The target is the small subunit of exodeoxyribonuclease 7 from Actinomycetes, which works with a large subunit to degrade single-stranded DNA. Every structure here is a computed model, and every verdict on binding is calculated from such models, not measured.

Target sequence: MTEETKDERLSYEQARAELASVVERLEAGGTTLEESLALWERGEQLTGVCQAWLDGARARLDAARHEPTD

Starting design, a minibinder of 92 residues: MKKKKEEEDKEEKNLREYAWAFLRSAIAAFLSAILGAGAAPDEDEDDASSIRERAAAAEERLSEEGRREIKEAIKKSLKIMFKLLEELEKEL

Predicted starting complex, target first:
């Protein structure tokens, strides 16, 4: 079984879903200050992952527009 | 003209990356300052784990109102980041 290979490489779908869950957890309230800071730290990491994915997708679309290969 | 569409797109992307980096840095500095206000002034605190340790120690000293305000700031910062992410998605 896998031991600690989680989160080394998140798909966009996984990162976005976890980010949404983090935000919902903070909105629900009931977390300690320490828990809220941990959620913030994780959310920042997830946002970076999602942003990198979207920037890459945009760059690929731009290349396809300017690369008429047959 | 000499300006290409590719140059405009690259410039806009650079501004977005700078804005994201600036926002993240500003939020981290703000949280560190709030939590460090009652702690010793040190130079080792480049680290998010240091902020969490200080928050755990400070939780008993902070008023309930102070803890609520910090948690609200954390929540709002992430909601802003999530909204910006959603706007990027719509551009695709």
């Amino acid at each position: 079984m896998t031991e600690e290979t989680k989160d080394e490489r998140l798909s966009y779908e996984q990162a976005r879903a976890e980010l949404a869950s983090v935000v919902e957890r903070l909105e629900a309230g009931g977390t300690t200050l320490e828990e809220s800071l941990a959620l913030w730290e994780r959310g920042e990491q997830l946002t970076g992952v999602c942003q990198a994915w979207l920037d890459g997708a945009r760059a690929r679309l731009d290349a396809a527009r300017h690369e008429p290969t047959d | 003209m000499k300006k290409k569409k590719e140059e405009e797109d690259k410039e806009e992307k650079n501004l977005r990356e700078y804005a994201w980096a600036f926002l993240r840095s500003a939020i981290a500095a703000f949280l560190s300052a709030i939590l460090g206000a009652g702690a010793a002034p040190d130079e080792d605190e480049d680290d998010a784990s240091s902020i969490r340790e200080r928050a755990a120690a400070a939780e008993e000293r902070l008023s309930e109102e102070g803890r609520r305000e910090i948690k609200e700031a954390i929540k709002k910062s992430l909601k802003i980041m999530f909204k910006l992410l959603e706007e990027l998605e719509k551009e695709l």

The starting design is a bundle of three helices lying against two target helices and the short loop between them. Its greasy side chains gather around a few target residues. Ile27, Leu31, Ile74 and Leu78 meet the target's Trp40, Leu35 and Ile51 meet Leu37, and Leu85, Leu88 and Leu92 meet Leu54. Charged pairs frame this core: binder Lys79 with target Glu27, Arg52 with Glu41, Glu86 and Glu89 with Arg16, and Glu91 with Arg58. Helix 1 also has some awkward neighbors, with Asp9 near the target's Asp62, Arg16 near Arg58 and Glu17 near Asp55, each a meeting of like charges. This design is the first current lead.

## Trial 1: K10A/A21I

Both substitutions fall on helix 1, one removing a charge and the other enlarging a small side chain. The variant scores level with the current lead, which stays in place. Neither Lys10 nor Ala21 has a steady target contact, and neither do their replacements. Elsewhere, Lys79 gains a contact with the target's Val23 and Arg52 loses one with Ala38. The even result probably reflects how little these two positions meet the target.

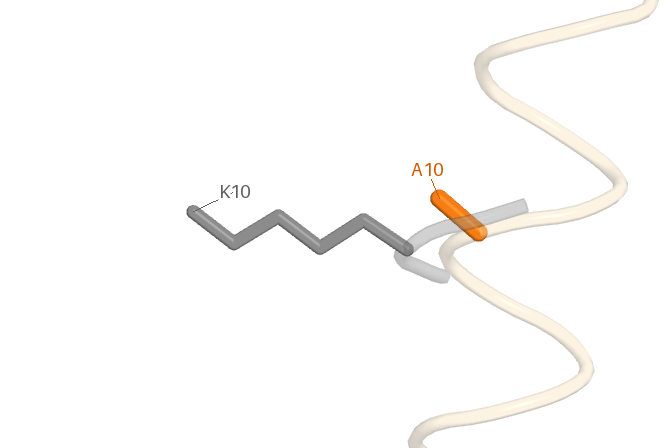
K10A, with the old side chain gray and the new one orange, the old binder laid onto the new pose; no target residue (these are blue in the close-ups) is near enough to be drawn. Dashes in these pictures mark polar contacts in a single prediction; the discussion ignores those that don't recur across predictions.

## Trial 2: E59F/I74M

Here helix 2 receives an aromatic ring at position 59 and helix 3 a methionine at position 74. The variant is disfavored by the calculation, and the current lead stands. In the lead, the Glu59 side chain hydrogen-bonds to the backbone of target Leu33, while Ile74 sits among Leu26, Ser36, Leu37 and Trp40. The model of the variant is too uncertain to show what replaces these contacts. Phenylalanine cannot make glutamate's side-chain hydrogen bond, which may contribute, but the pair is not separated.

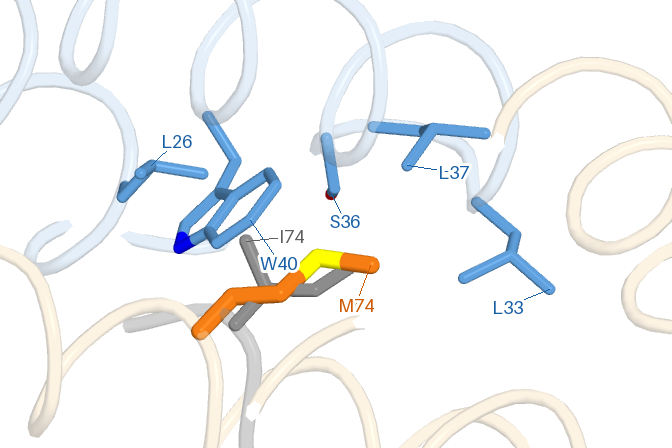
I74M beside the target's Leu26, Leu33, Ser36, Leu37 and Trp40.

## Trial 3: L85W/E86Q

Two neighbors on helix 3 change, leucine to the much larger tryptophan and glutamate to its uncharged relative glutamine. The calculation gives a large predicted loss, so the variant is set aside. Leu85 had rested on the target's Cys50 and Leu54, and Glu86 had formed a salt bridge with Arg16. No reliable placement emerges for either new side chain. Tryptophan's bulk may be too much for a space that leucine fills, though the lost charge could also matter.

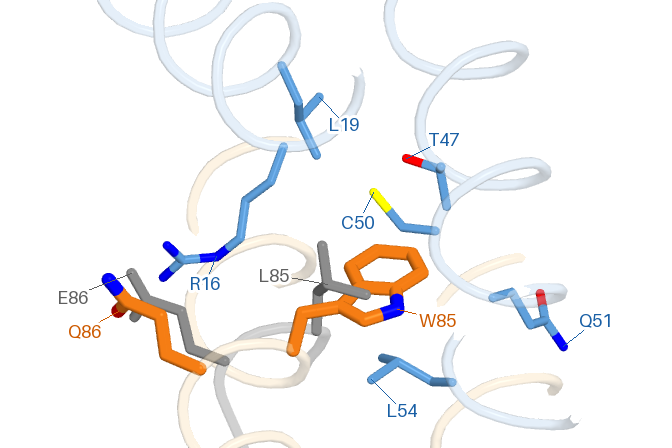
L85W and E86Q near the target's Arg16, Leu19, Thr47, Cys50, Gln51 and Leu54.

## Trial 4: R52H/L78H

Histidine enters twice, replacing an arginine on helix 2 and a leucine on helix 3. This variant is expected to be a much weaker binder than the current lead. Arg52 had paired with target Glu41 and touched Ala38; Leu78 had lain against Leu26, Trp40 and Gly43. The new interface is not modelled with confidence, so its contacts cannot be read. A polar ring is probably a poor substitute for leucine in this greasy setting, but the two histidines are not tested apart.

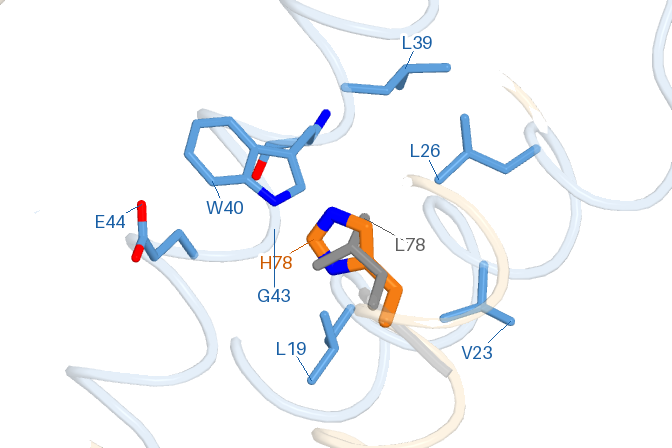
L78H near the target's Leu19, Val23, Leu26, Leu39, Trp40, Gly43 and Glu44.

## Trial 5: I74L/E89F

On helix 3, isoleucine 74 becomes leucine and glutamate 89 becomes phenylalanine. The calculation sees no real difference, and the starting design remains the current lead. Leu74 keeps Ser36, Leu37 and Trp40 but gives up Leu26. Phe89 loses the salt bridge with target Arg16 and the hydrogen bond to Tyr12, yet it still touches Tyr12 and Leu54 and adds Trp53. New greasy contact may offset the lost polar ones.

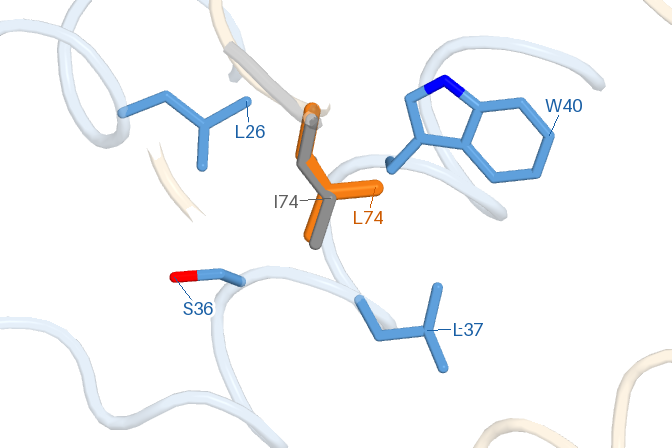
I74L beside the target's Leu26, Ser36, Leu37 and Trp40.

## Trial 6: L85Q/E91P

Position 85 is revisited with polar glutamine, while proline replaces glutamate near the end of helix 3. The variant scores far below the current lead. The lead's Leu85 contacts Cys50 and Leu54, and its Glu91 forms a salt bridge with the target's Arg58; the variant's model is too unsure to say what survives. Glutamine is likely a poor match for the greasy surface of Leu54. Proline, which tends to disrupt helices, may do harm of its own.

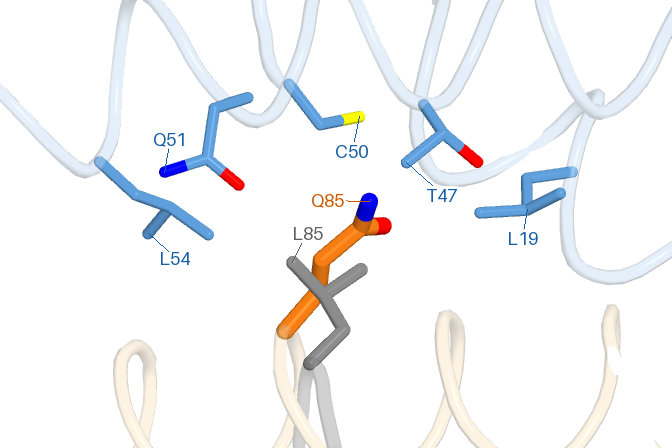
L85Q near the target's Leu19, Thr47, Cys50, Gln51 and Leu54.

## Trial 7: I27V/E86D

Both substitutions are conservative: each trims a side chain while keeping its character, one on helix 1 and the other on helix 3. The variant ranks about even with the current lead, which is kept. Val27 still meets Trp40, and Asp86 still forms the salt bridge with target Arg16. Nearby, Leu92 gains Leu61, Glu89 loses Leu54 and Glu91 loses its salt bridge with Arg58. Preserved chemistry at both sites plausibly explains the small effect.

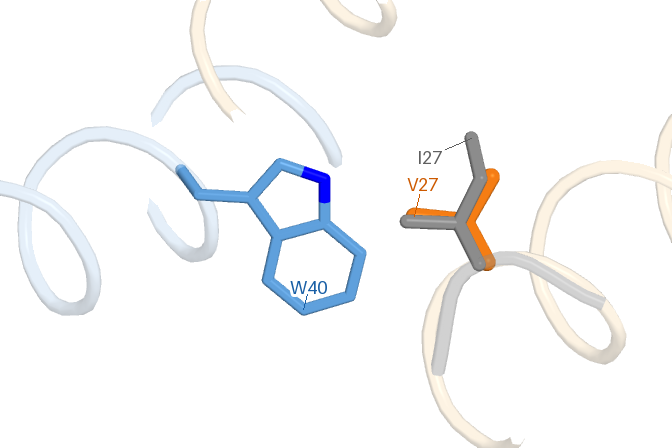
I27V facing the target's Trp40.

## Trial 8: E59Q/E86Q

Two glutamates, one on helix 2 and one on helix 3, become glutamines, similar in size but without charge. The outcome is a near tie, and nothing is carried forward. Gln59 still lies against Leu33 but loses the hydrogen bond to its backbone, and Gln86 has only a marginal contact with target Arg16 in place of a salt bridge. Leu78 and Phe82 both gain Val23, while Arg52 loses Ala38 and Ala55 loses Leu33. The added greasy contacts may compensate for the polar losses.

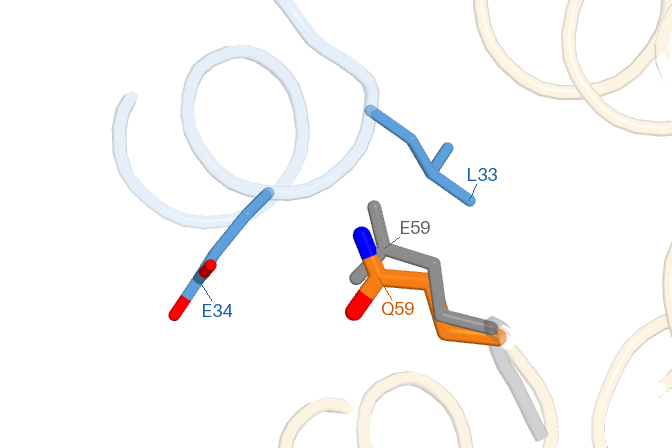
E59Q near the target's Leu33 and Glu34, with the old binder laid onto the new pose.

## Trial 9: A28F/K79Y

Aromatic side chains replace a small alanine on helix 1 and a lysine on helix 3. The predicted binding is essentially unchanged, so the current lead holds. Ala28 had only grazed Trp40, and Phe28 finds no steady partner. Tyr79 gives up lysine's salt bridge with target Glu27 and keeps a faint contact. Leu31 and Leu78 both lose Trp40, while Leu78 and Phe82 gain Val23 and Arg52 gains Leu37. Gains and losses may roughly cancel.

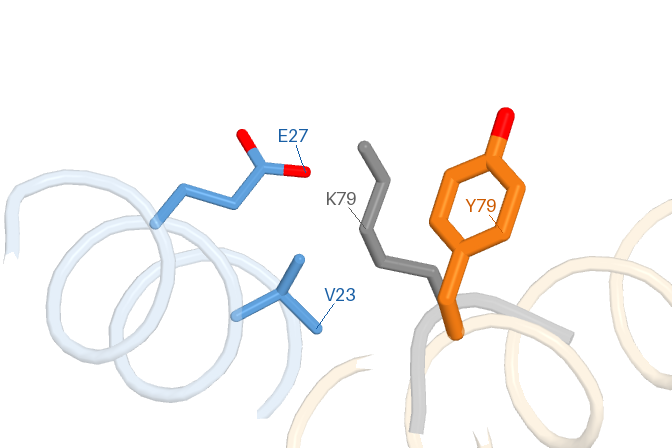
K79Y near the target's Val23 and Glu27.

## Trial 10: L31V/L92F

Leucine 31 on helix 1 is shortened to valine, and leucine 92, the last residue, is enlarged to phenylalanine. Neither design is clearly favored, and the current lead stays. Val31 loses its contact with Trp40. Phe92 keeps Leu54 and Arg58 and adds Ala57 and Leu61. Binder Arg16 also gains a salt bridge with target Asp55, Ala48 reaches Trp40, Arg52 reaches Leu37, and Ala55 leaves Leu33. The larger ring's extra contact may balance the loss at position 31.

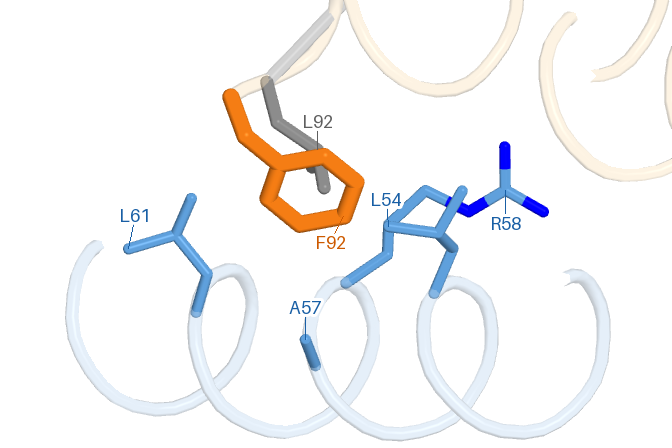
L92F among the target's Leu54, Ala57, Arg58 and Leu61.

## Trial 11: A55K/F82Y

A charged lysine replaces alanine on helix 2, and a hydroxyl group is added to the ring at position 82 on helix 3. The calculation places this variant below the current lead. Lys55 loses Ala55's contact with Leu33. Tyr82, by contrast, retains Arg16, Leu19 and Ala20, gains Val23 and hydrogen-bonds to the target's Arg16. Trp20 moves from Thr47 and Gln51 to Trp40. A long, charged side chain may fit poorly beside Leu33, though the pair leaves this unproven.

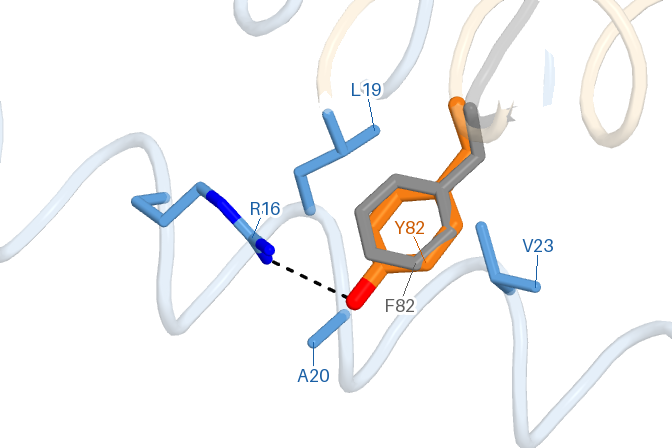
F82Y beside the target's Arg16, Leu19, Ala20 and Val23.

## Trial 12: K13F/W20L/A26G

Three substitutions share helix 1: lysine to phenylalanine, tryptophan to leucine and alanine to glycine. Together they bring a predicted gain, and this variant becomes the current lead. Phe13 now lies against the target's Arg58, where Lys13 had no steady contact. Leu20 keeps both of tryptophan's partners, Thr47 and Gln51, while position 26 touches nothing before or after. The Glu17 backbone gains a hydrogen bond to Gln51, and binder Arg16 no longer crowds Arg58. Replacing a positive charge near Arg58 with an aromatic ring may help, but the three changes are not separated.

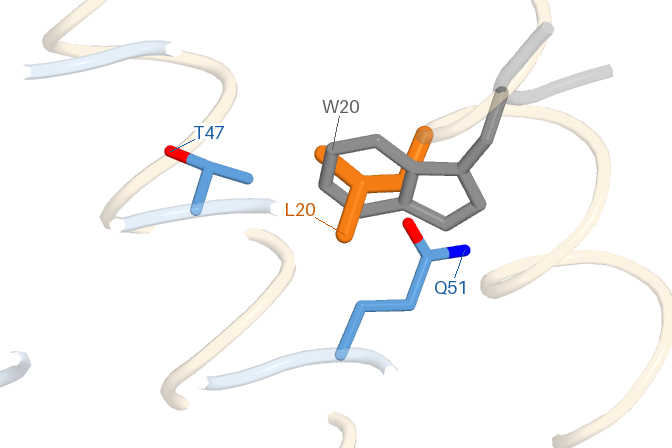
W20L beside the target's Thr47 and Gln51.

## Trial 13: A33G/I70L/I74M

Built on the new lead, this variant alters one position on helix 1 and two greasy ones on helix 3. It scores below the current lead and is not kept. Position 33 makes no steady contact in either form, and Leu70 keeps isoleucine's contact with Leu33. Met74 retains Ser36, Leu37 and Trp40 but loses Leu26. Ser77 gains a hydrogen bond to Trp40, while Leu31 loses Leu37. These modest shifts do not clearly explain the loss.

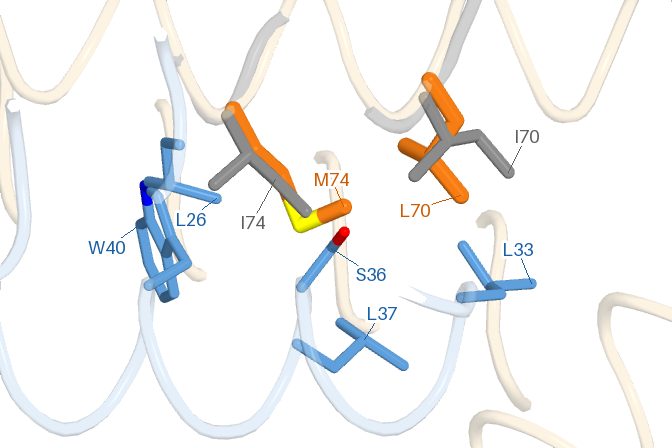
I74M and I70L near the target's Leu26, Leu33, Ser36, Leu37 and Trp40.

## Trial 14: I74M/L88M

Methionine returns at position 74, now joined by a second methionine at position 88, also on helix 3. The variant is favored by the calculation and becomes the current lead. Met74 again keeps Ser36, Leu37 and Trp40 without Leu26. Met88 settles firmly against Leu54, which Leu88 had only brushed. Glu17 and Ser77 gain hydrogen bonds to Gln51 and Trp40, and Ile51 gains Leu37, while Leu31 loses Leu37 and Leu92 loses Leu54. Methionine's longer side chain may explain the better contact at 88, but the gain belongs to the pair.

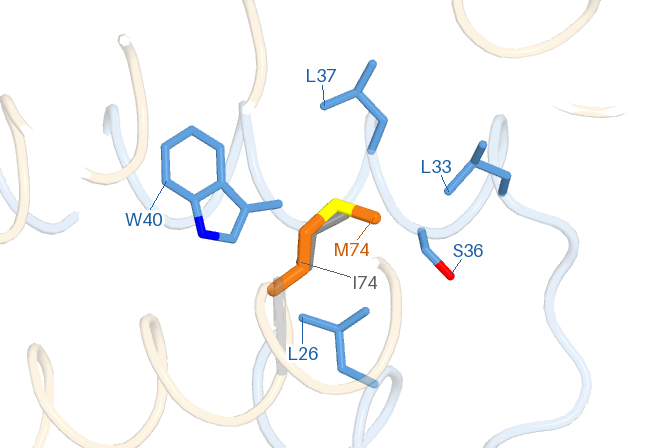
I74M beside the target's Leu26, Leu33, Ser36, Leu37 and Trp40.

## Trial 15: F82V/E86Y

On helix 3, phenylalanine 82 shrinks to valine and glutamate 86 becomes tyrosine. The variant comes out level with the current lead, which is retained. Val82 keeps Leu19 but loses Arg16 and Ala20, and Tyr86 replaces a salt bridge with a slight touch on target Arg16. Leu85 gains contact with that arginine and binder Arg24 with Glu44; Glu6 loses Arg65, and Glu17 its hydrogen bond to Gln51. The new contacts may make up for the old.

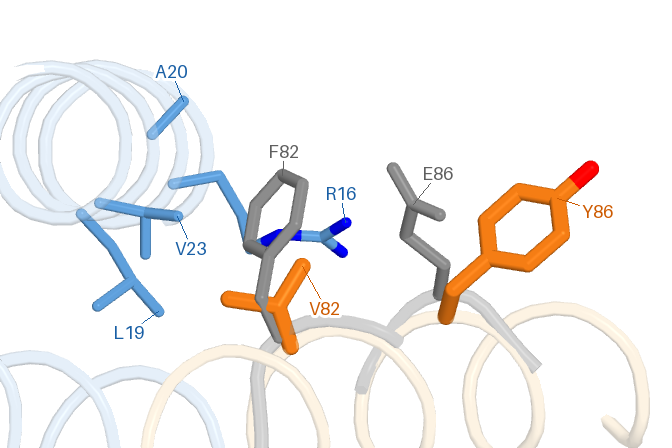
F82V and E86Y near the target's Arg16, Leu19, Ala20 and Val23.

## Trial 16: K10R/E86D/E89Q

Three polar positions change, one on helix 1 and two on helix 3. No meaningful change is predicted, and the current lead continues. In that lead, Lys10 forms a salt bridge with target Asp62; Arg10 keeps it but sits near the like-charged Arg58 and Arg65. Asp86 preserves the salt bridge with Arg16. Gln89 loses salt bridges with the target's Arg9 and Arg16 but keeps Tyr12 and Leu54. Most of the polar network survives, which may be why the score holds.

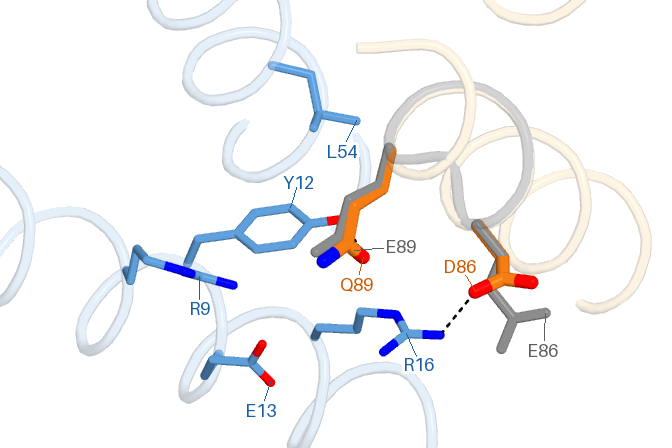
E89Q and E86D near the target's Arg9, Tyr12, Glu13, Arg16 and Leu54.

## Trial 17: E59R/E89T

Glutamate 59 on helix 2 reverses its charge to arginine, and glutamate 89 on helix 3 shrinks to threonine. A large predicted loss follows, leaving the current lead in place. Glu59 had only a slight contact with Leu33, but Glu89 had salt bridges with target Arg9 and Arg16, a hydrogen bond to Tyr12 and contact with Leu54. The new pose is too uncertain to interpret. Threonine is too small and uncharged to replace all that glutamate 89 does, a possible cause that the pairing leaves open.

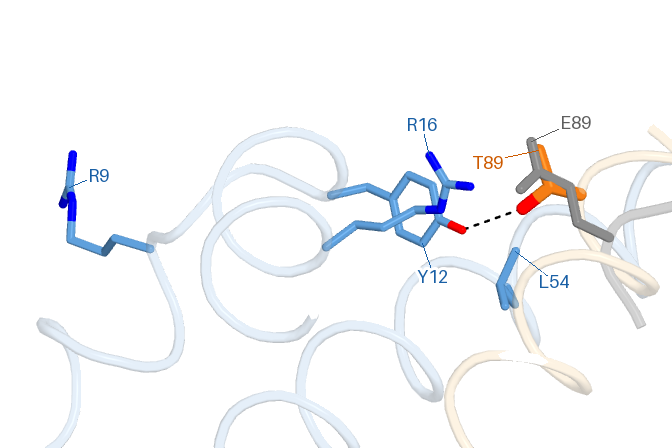
E89T near the target's Arg9, Tyr12, Arg16 and Leu54.

## Trial 18: E12R/E91N

Two glutamates are replaced, by arginine on helix 1 and by asparagine near the end of helix 3. The variant scores above the current lead and takes its place. Residue 12 has no steady target contact in either form, and the backbone of residue 91 keeps its hydrogen bond to Arg58. Binder Arg54 gains Leu37 and Leu92 gains Leu61, but Glu6 and Glu86 lose salt bridges with Arg65 and Arg16, and Phe82 loses Arg16. The contacts do not account for the gain.

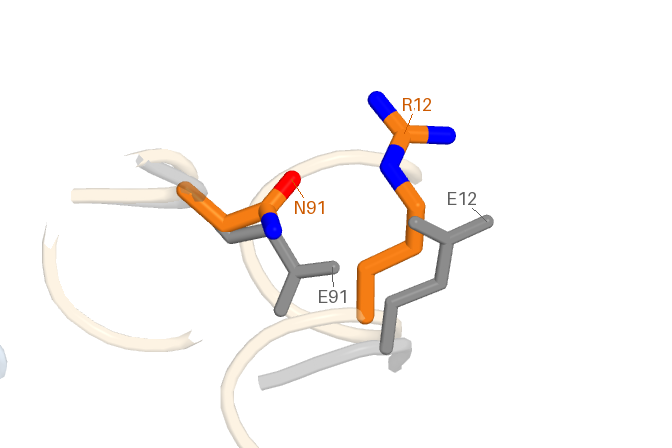
E91N and E12R; no target residue is near enough to be drawn.

## The final design

The last variant is the overall best, and the calculation places it far above the starting design. It combines E12R/K13F/W20L/A26G/I74M/L88M/E91N.

Final sequence: MKKKKEEEDKERFNLREYALAFLRSGIAAFLSAILGAGAAPDEDEDDASSIRERAAAAEERLSEEGRREIKEAMKKSLKIMFKLLEEMEKNL

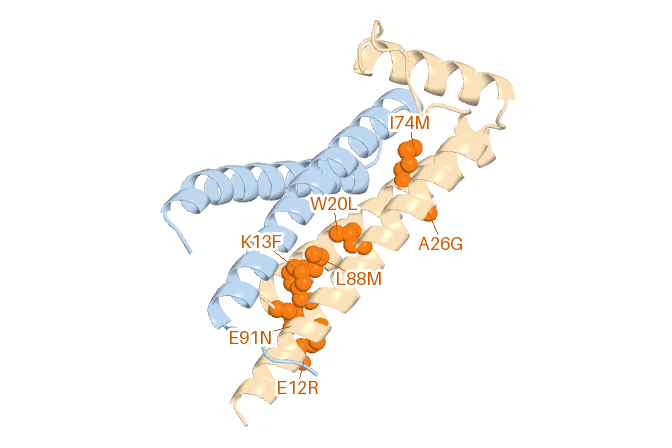
The whole final complex, with the target pale blue, the binder pale orange and the side chains that differ from the start shown as orange spheres.

## What this target wants from a binder

The predictions favor a greasy core on the target's Trp40, Leu37 and Leu54. Ile27, Leu35, Ile51, Met74 and Leu78 serve the first two, and Phe13, Leu85, Met88 and Leu92 the third. Position 85 gives the firmest warning: both tryptophan and glutamine there accompany large predicted losses, so leucine is the safe choice, although each came with a partner. Leucine at 78 also looks worth keeping, since histidine appears in a variant that falls far behind. Position 74 accepts leucine, while methionine appears in both favored and disfavored variants, so its value seems to depend on its companions.

Around the core, charge should complement the target: Lys10 faces Asp62, Lys79 faces Glu27 and Glu89 faces Arg16. These pairs are reasonable to keep but not proven essential, as tyrosine at 79 and phenylalanine or glutamine at 89 hold level. Position 86 is more forgiving still, and its salt bridge is absent from the final model. At position 59, glutamine is tolerated, whereas phenylalanine and arginine occur only in disfavored pairs. Proline at 91 and lysine at 55 are best avoided on the same cautious grounds.